Mutating an antibody Fv against a PAAR repeat-containing protein

The target is a PAAR repeat-containing protein from Burkholderiaceae: MGAHIYEGDRTTARGTVADGINGTGYNGRRMGYIGAPVICPACGTTGTIGRNGERFEQMWYGKVPALEDDLCLCACNPKPRLLASQHEWTAE

The starting Fv, numbered sequentially along each chain, is: VH: QVQLQESGPGLVKPSETLSLTCTVSGFSMSDYNWHWVRQAPGKGLEWLGVISYEENYRYNTPFTSRLTISVDTSKNQFSLKLSSVTAADTAVYYCARSEFRYIDHWGQGTLVTVSS VL: EIVLTQSPDFQSVTPKEKVTITCRASQSVRSYLHWYQQKPDQSPKLLIKHASTLASGIPSRFSGSGSGTDFTLTINSLEAEDAATYYCQQGYYQSSTFGQGTKLEIK

Here is the predicted structure of the unmutated complex.
Amino acid sequence: MGAHIYEGDRTTARGTVADGINGTGYNGRRMGYIGAPVICPACGTTGTIGRNGERFEQMWYGKVPALEDDLCLCACNPKPRLLASQHEWTAE
Amino acid sequence: QVQLQESGPGLVKPSETLSLTCTVSGFSMSDYNWHWVRQAPGKGLEWLGVISYEENYRYNTPFTSRLTISVDTSKNQFSLKLSSVTAADTAVYYCARSEFRYIDHWGQGTLVTVSS
Amino acid sequence: EIVLTQSPDFQSVTPKEKVTITCRASQSVRSYLHWYQQKPDQSPKLLIKHASTLASGIPSRFSGSGSGTDFTLTINSLEAEDAATYYCQQGYYQSSTFGQGTKLEIK
Repeated sequence: MGAHIYEGDRTTARGTVADGINGTGYNGRRMGYIGAPVICPACGTTGTIGRNGERFEQMWYGKVPALEDDLCLCACNPKPRLLASQHEWTAE
Repeated sequence: QVQLQESGPGLVKPSETLSLTCTVSGFSMSDYNWHWVRQAPGKGLEWLGVISYEENYRYNTPFTSRLTISVDTSKNQFSLKLSSVTAADTAVYYCARSEFRYIDHWGQGTLVTVSS
Repeated sequence: EIVLTQSPDFQSVTPKEKVTITCRASQSVRSYLHWYQQKPDQSPKLLIKHASTLASGIPSRFSGSGSGTDFTLTINSLEAEDAATYYCQQGYYQSSTFGQGTKLEIK
């Protein structure tokens, strides 16, 4: 029951999701996706969103939606996790 | 008891913006999702988009550049704006409600004709 | 986008016969597949939700089955009032797509 992630959502390392899927939104911020860039101030690198564990996936506009607790694949160790700004809409 | 009622102009000129409002009565808009669906004469149902009480939204791919769906919870209303219309946008427009990803209530529909 | 393809597009059926309509999804929608009936000049009406659960007030001659990508709506012992167009709808990710519709006529 992972909540959907949107542009501007943060990570546990104060990172920021920096891209989204057109035709979706929450307060003007598009839905994040696997592979989307994440700017990470903790390590100074730009990471990408990676999966956290196995899950059922479906493509939306050619992209797989990112979920709460997905990873920021930046230079940090351990990898930061994504924090959802809304819990109204979830996968499943 | 639960009623969804579409309202707005039935005739819209090409290149203008189609604007409709759905008034919701008999329940609160929270915990539900609010859809617009249309049906061209003699054709099937075409999903346009959805908006939530918290203003999450998703638009069907062909409409992402022309469609805006808005919610006004203080008036128990949600709305549709479709810009740059052509004759291909002539259809019956339905507003609808969903709870667990299935639509359980439909408005009666309103015909919008796009014509010079 | 998930494409739903119904079969057949049209069927003329004798009363009391069994009717089967299929819906195939281009990607798995798990159990988020729903069926609607639409009579001429009326709004659609929910028949079946979550692949197999009858909506309130729907006669037991209607049933649904399937999961993932392949789904079936069955009407046992068709009645004249069942002449209508039938649509499948997927609701995964809080979005929606409709199949192209199946029109049933009664002979």

All structures here are computed rather than measured, so read every effect on binding as a prediction.

Round 1. Heavy-chain Arg101Asn shortens a CDR-H3 residue that hydrogen-bonds to the backbone of target Thr90 and Glu92 and rests against Glu92. Predicted affinity is far lower, and the starting Fv remains the working design. The variant cannot be placed reliably on the target. Asparagine can also donate hydrogen bonds, but it probably lacks the reach to make these.

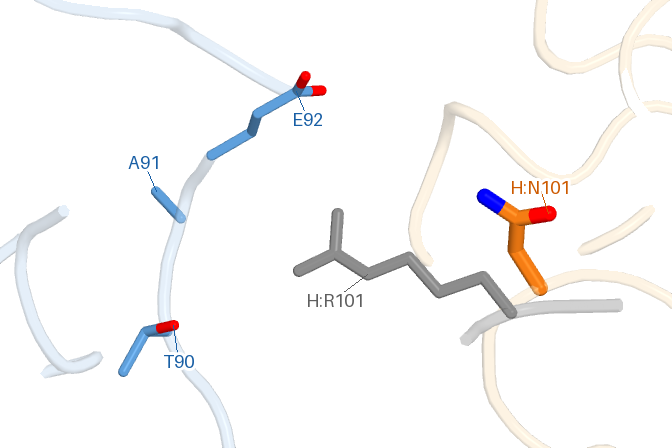
Heavy-chain Arg101Asn is shown with the old side chain in gray, the new one in orange, and target Thr90, Ala91 and Glu92 in blue. Throughout, dashed lines are the polar contacts of just the one model drawn; the discussion ignores those that don't recur across predictions.

Round 2. Heavy-chain Asn56Val replaces a CDR-H2 amide that hydrogen-bonds to target Tyr6, Gln86 and Glu88 and lies against Tyr26 and Trp89. The mutation is predicted to destabilize the complex severely and is dropped. No dependable binding mode emerges. Valine has no polar group and branches right beside the backbone, so it may give up the hydrogen bonds without fitting well enough to compensate.

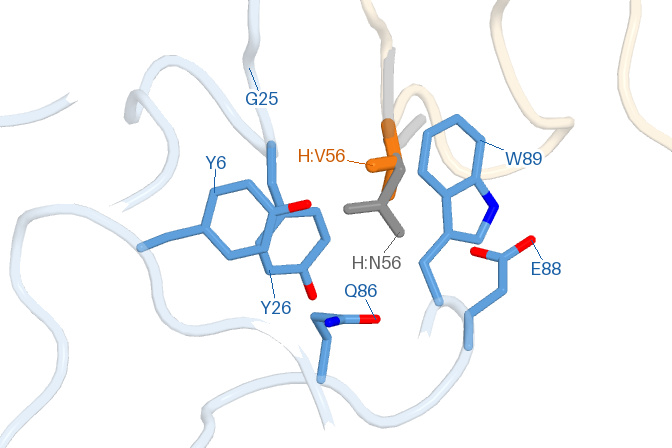
Heavy-chain Asn56Val is shown among target Tyr6, Tyr26, Gln86, Glu88 and Trp89.

Round 3. Heavy-chain Ser52Asn enlarges a CDR-H2 residue that hydrogen-bonds to target Glu88 and touches Trp89. The variant ranks far lower, so serine stays. The model leaves its position on the target uncertain. Both residues are polar, which suggests a problem of size or geometry: an amide may not fit where a small hydroxyl does.

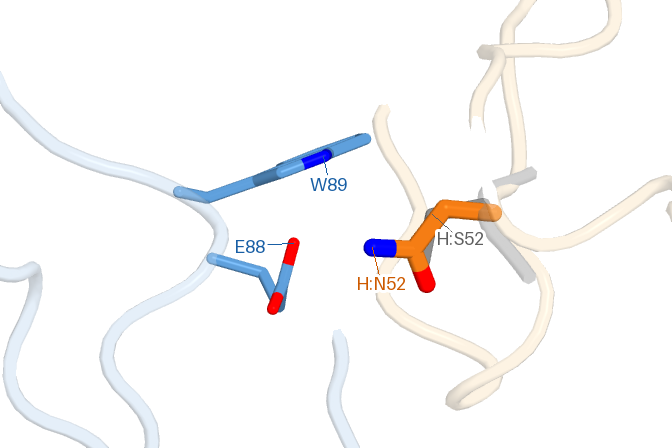
Heavy-chain Ser52Asn appears beside target Glu88 and Trp89.

Round 4. Light-chain Tyr93Leu removes a CDR-L3 ring that contacts target His4, Gln58, Pro65 and Ala91, along with a hydrogen bond to the Gln58 backbone. The modelled interface improves, and Leu93 enters the working design. Leucine keeps only the contacts with Gln58 and Pro65, so contacts alone do not explain the gain. A smaller hydrophobic side chain may simply settle here with less strain.

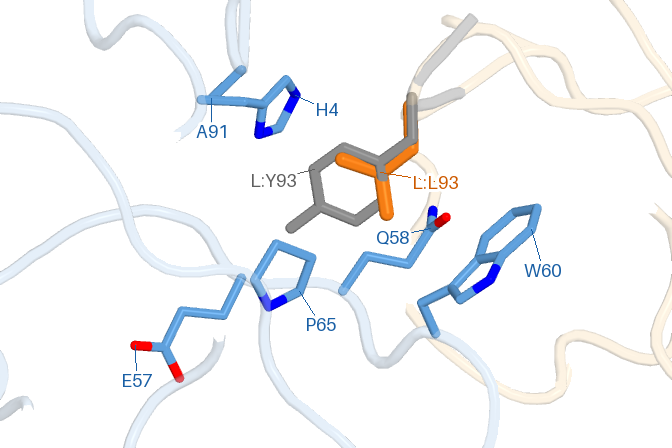
Light-chain Tyr93Leu is drawn with target His4, Gln58, Pro65 and Ala91.

Round 5. Light-chain Leu93Thr puts a shorter, polar residue where leucine meets target Gln58 and Pro65. This is expected to reduce affinity, and leucine is retained. Threonine touches only Gln58. Light-chain Tyr32 gains a hydrogen bond to target Glu92, but light-chain Ile2 and Tyr92 lose contact with target Gln58, as does light-chain Ser28 with target Phe56. Threonine probably fills the space toward Pro65 poorly, loosening the packing around it.

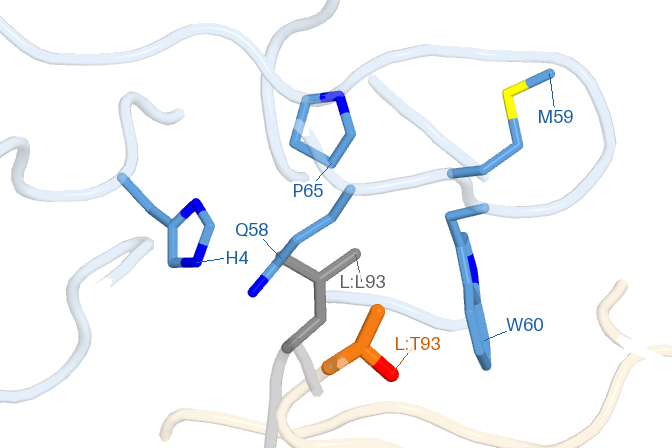
Light-chain Leu93Thr is shown near target His4, Gln58, Trp60 and Pro65.

Round 6. Light-chain Gln94Ile changes a CDR-L3 residue that lies against target Trp89 and hydrogen-bonds to the backbone of Thr90. The modelled interface deteriorates sharply, and the mutation is set aside. There is no trustworthy structure to inspect, but an isoleucine side chain cannot form that hydrogen bond and may leave a target backbone group without a partner.

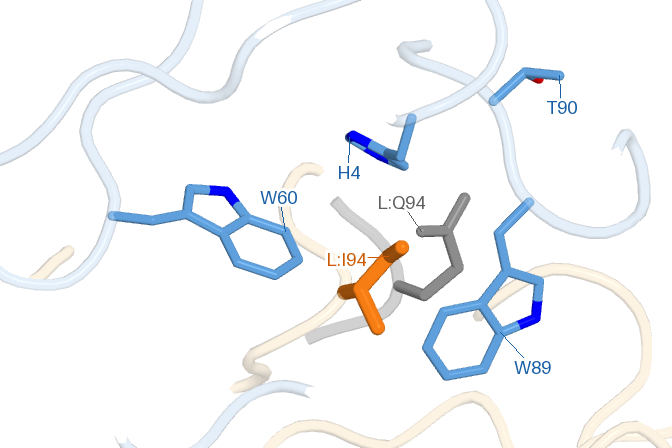
Light-chain Gln94Ile appears with target His4, Trp60, Trp89 and Thr90.

Round 7. Light-chain Gln90His alters a CDR-L3 residue that only grazes target Gln58. Predicted affinity is essentially unchanged, and the working design keeps glutamine. Histidine is just as marginal a contact, while light-chain Leu93 slips away from target Pro65. Neither side chain seems to engage the target enough to matter much.

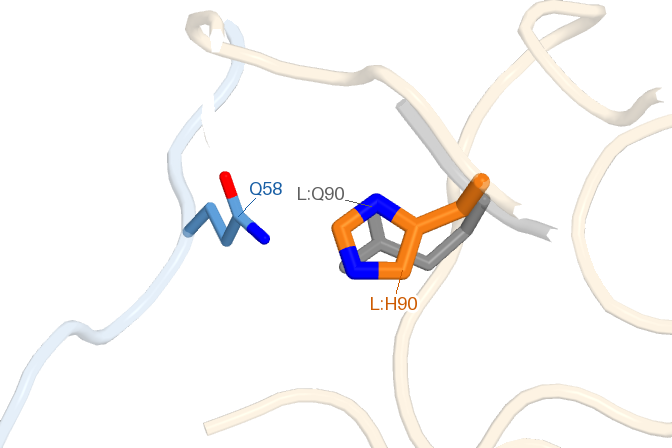
Light-chain Gln90His is drawn next to target Gln58.

Round 8. Heavy-chain Tyr59His swaps the ring of a CDR-H2 residue that touches target Gly23 and shares a backbone-to-backbone hydrogen bond with it. The variant ranks about level with the working design and is not adopted. Histidine preserves both interactions; heavy-chain Thr64 gains contact with target Asn22, and light-chain Leu93 loses target Pro65. The swap is probably tolerated because the hydrogen bond uses only main-chain atoms.

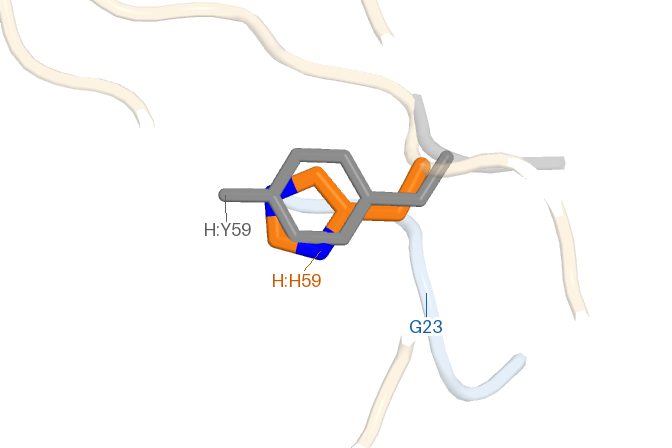
Heavy-chain Tyr59His is shown beside target Gly23.

Round 9. Heavy-chain Asn56Met puts a long, flexible side chain in place of the amide that bonds to target Tyr6, Gln86 and Glu88 and touches Tyr26 and Trp89. The predicted stability of the complex holds steady, and asparagine stays. Methionine packs against all the same residues without the hydrogen bonds. Heavy-chain Ser52 loses its bond to target Glu88, while light-chain Leu93 reaches target Ala91 and light-chain Ser95 bonds to target Gln58. In this design, packing appears to offset the lost polar interactions.

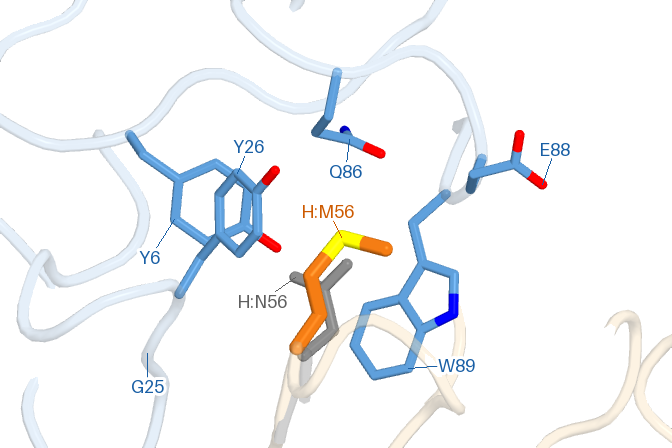
Heavy-chain Asn56Met is drawn among target Tyr6, Tyr26, Gln86, Glu88 and Trp89.

Round 10. Light-chain Leu93Ile moves the branch point of the side chain that contacts target Gln58 and Pro65. Predicted affinity is lower, so Leu93 remains. Isoleucine touches target Gln58 and Trp60 but misses Pro65, and light-chain Gln94 loses its hydrogen bond to the target Thr90 backbone. Isoleucine and threonine both branch at the beta carbon, which suggests that this shape suits the site less well than leucine's.

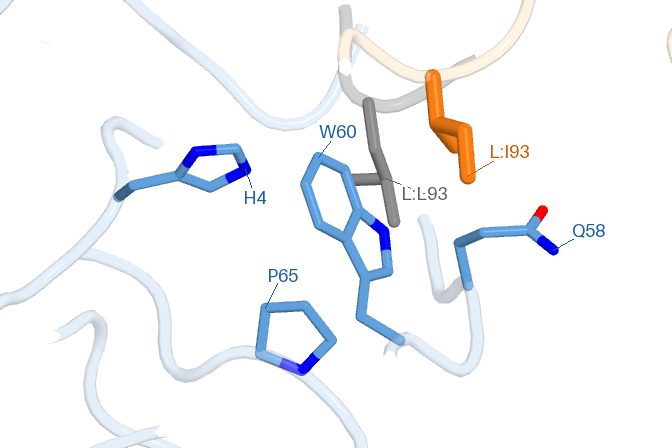
Light-chain Leu93Ile appears with target His4, Gln58, Trp60 and Pro65.

Round 11. Light-chain Gln94Leu replaces the glutamine that contacts target Trp89 and bonds to the Thr90 backbone. It is expected to reduce affinity greatly and is discarded. The model finds no convincing arrangement of the complex. With two differently branched hydrophobic residues faring alike, the missing amide is the likeliest cause.

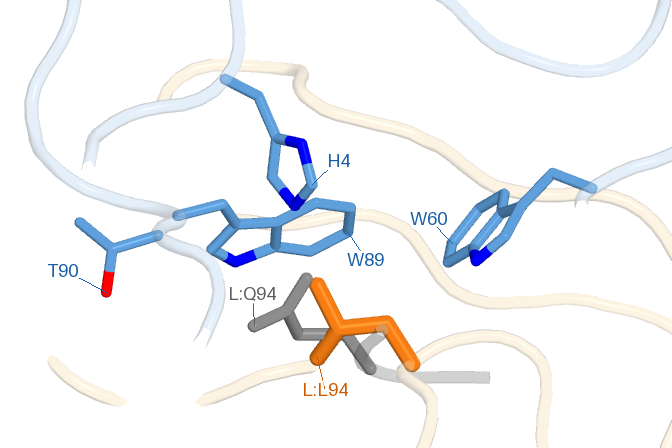
Light-chain Gln94Leu is shown near target His4, Trp60, Trp89 and Thr90.

Round 12. Heavy-chain Tyr57Trp enlarges a CDR-H2 aromatic that lies along target Thr24 and Gly25, hydrogen-bonding to the Thr24 backbone and, through its own main chain, to that of Gly25. The mutation is predicted to stabilize the complex and joins the working design. Tryptophan keeps the packing and the Gly25 bond, gives up the Thr24 bond and extends to target Gly23, against which heavy-chain Tyr59 no longer packs. Glycines leave the backbone exposed, and the broad indole plausibly covers such a surface better.

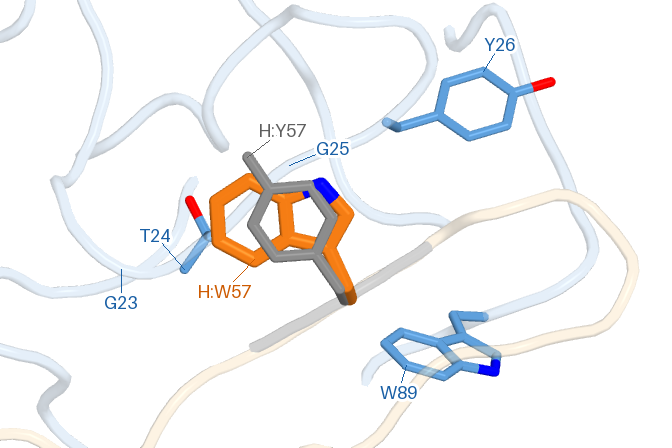
Heavy-chain Tyr57Trp is drawn with target Gly23, Thr24, Gly25 and Tyr26.

Round 13. Heavy-chain Asn56Gly removes the side chain that bonds to target Tyr6, Gln86 and Glu88 and sits against Tyr26 and Trp89. The variant ranks much lower and is not kept. Its placement on the target is unresolved. Glycine offers neither side-chain hydrogen bonds nor substitute packing, and it may also make the loop too mobile.

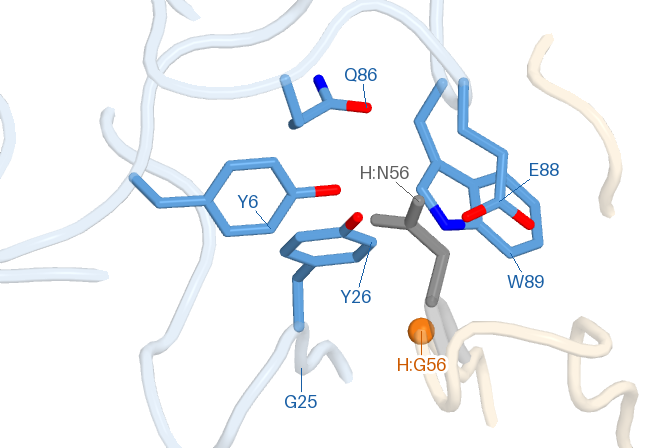
Heavy-chain Asn56Gly appears among target Tyr6, Tyr26, Gln86, Glu88 and Trp89.

Round 14. Heavy-chain Asn56Leu exchanges the same amide, with its bonds to target Tyr6, Gln86 and Glu88, for a nonpolar group of similar outline. The modelled interface is about as good as before, and the working design is unchanged. Leucine packs against those residues as well as target Tyr26 and Trp89, and heavy-chain Val50 now touches Trp89 too. Set beside valine and glycine, this suggests that filling the site with a suitable shape can stand in for the hydrogen bonds.

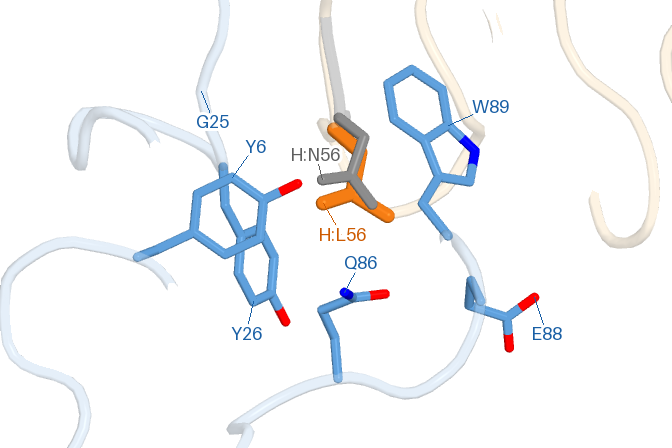
Heavy-chain Asn56Leu is shown with target Tyr6, Tyr26, Gln86, Glu88 and Trp89.

Round 15. Light-chain Leu93Phe brings an aromatic ring to the position where leucine contacts target Gln58 and Pro65. Predicted affinity is much lower, and leucine is kept. No reliable complex is obtained. The rigid ring may crowd the site while lacking the hydroxyl that could have anchored the original tyrosine, though there are no contacts to confirm this.

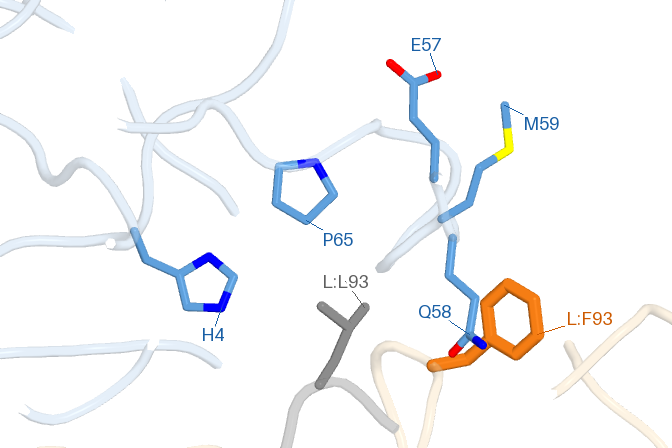
Light-chain Leu93Phe is overlaid on the earlier design's pose, with target His4, Glu57, Gln58, Met59 and Pro65.

Round 16. Light-chain Tyr92Gly strips the side chain from a CDR-L3 residue that rests on target Phe56 and Gln58 and hydrogen-bonds to the Ala91 backbone. This is expected to enhance affinity, and Gly92 is carried forward. Glycine only brushes Phe56 and Gln58, and light-chain Ser28 also loses Phe56. However, light-chain Leu93 now meets Phe56, light-chain Arg30 bonds to the Ala91 backbone, and light-chain Gln94 bonds to target His4. Removing the ring probably gives these neighbours the room or flexibility to engage the target themselves.

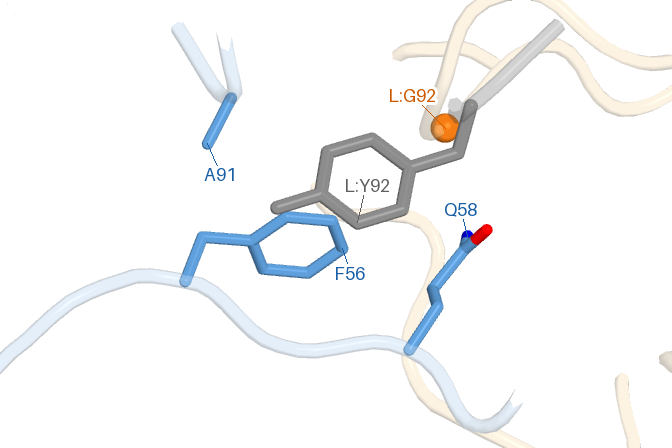
Light-chain Tyr92Gly is drawn beside target Phe56, Gln58 and Ala91.

Round 17. Heavy-chain Glu54Lys reverses the charge of a CDR-H2 residue that touches the likewise acidic target Glu88 and hydrogen-bonds to it through its own backbone. The variant ranks higher and becomes the working design. Lysine still touches Glu88, but shows neither that hydrogen bond nor a salt bridge. The gain therefore most likely comes from relieving repulsion between neighbouring negative charges.

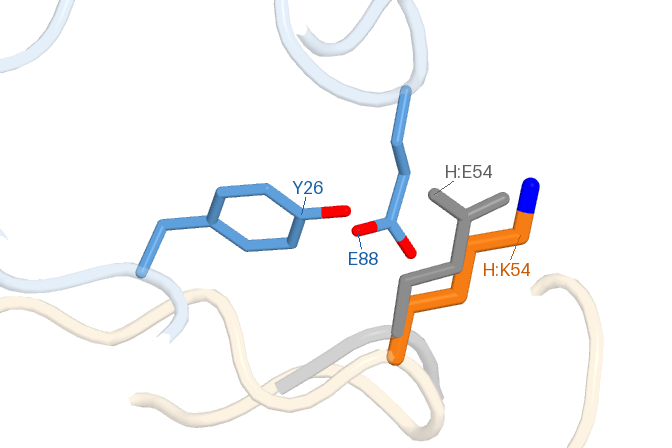
Heavy-chain Glu54Lys appears with target Tyr26 and Glu88.

Round 18. Heavy-chain Asn56Met is made on the updated working design, where asparagine still bonds to target Tyr6, Gln86 and Glu88 and touches Tyr26 and Trp89. The mutation is predicted to destabilize the complex strongly and is rejected. No credible bound structure results, although the same change is neutral in round 9. Heavy-chain Tyr57Trp + Glu54Lys and light-chain Tyr92Gly have entered since then and may leave the loop more dependent on asparagine, but none can be singled out.

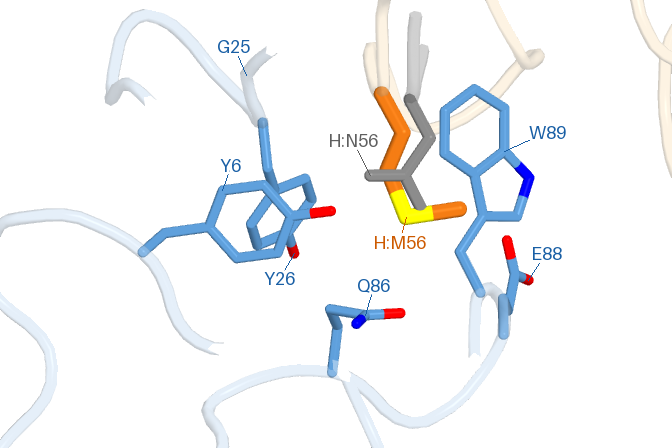
Heavy-chain Asn56Met is shown near target Tyr6, Tyr26, Gln86, Glu88 and Trp89.

The best design overall carries heavy-chain Glu54Lys + Tyr57Trp and light-chain Tyr92Gly + Tyr93Leu. It ranks far higher than the starting Fv, and its interface is modelled with confidence.

Its sequence is: VH: QVQLQESGPGLVKPSETLSLTCTVSGFSMSDYNWHWVRQAPGKGLEWLGVISYKENWRYNTPFTSRLTISVDTSKNQFSLKLSSVTAADTAVYYCARSEFRYIDHWGQGTLVTVSS VL: EIVLTQSPDFQSVTPKEKVTITCRASQSVRSYLHWYQQKPDQSPKLLIKHASTLASGIPSRFSGSGSGTDFTLTINSLEAEDAATYYCQQGGLQSSTFGQGTKLEIK

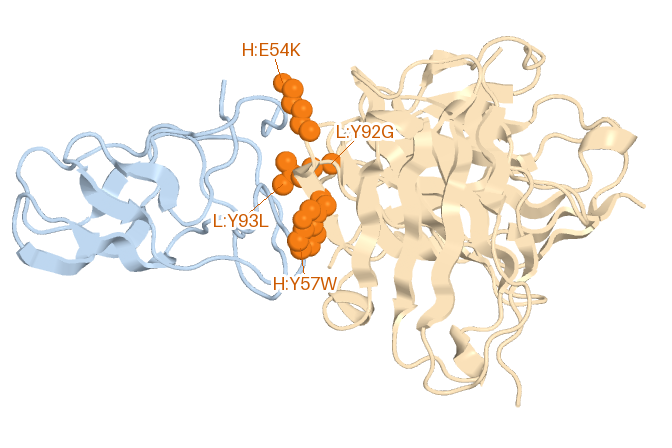
The whole final complex is shown with the target in pale blue, the binder in pale orange, and side chains that differ from the start as orange spheres.

The predictions favor a binder that meets the target's C-terminal stretch, Gln86 to Glu92, with well-fitted polar side chains. These are a small hydroxyl at heavy-chain 52, a long arginine at heavy-chain 101, and amides at heavy-chain 56 and light-chain 94. Leucine or methionine at heavy-chain 56 at best matches asparagine, and methionine does so only in an earlier design. Next to target Glu88, lysine is preferred to glutamate at heavy-chain 54.

Elsewhere, the predictions favor matching shape: a broad tryptophan at heavy-chain 57 over target Gly23 to Gly25, and leucine at light-chain 93 against target Phe56, Gln58 and Pro65, with glycine beside it at light-chain 92. They argue against asparagine at heavy-chain 52 or 101, valine or glycine at heavy-chain 56, beta-branched residues or phenylalanine at light-chain 93, and aliphatic replacements for light-chain Gln94.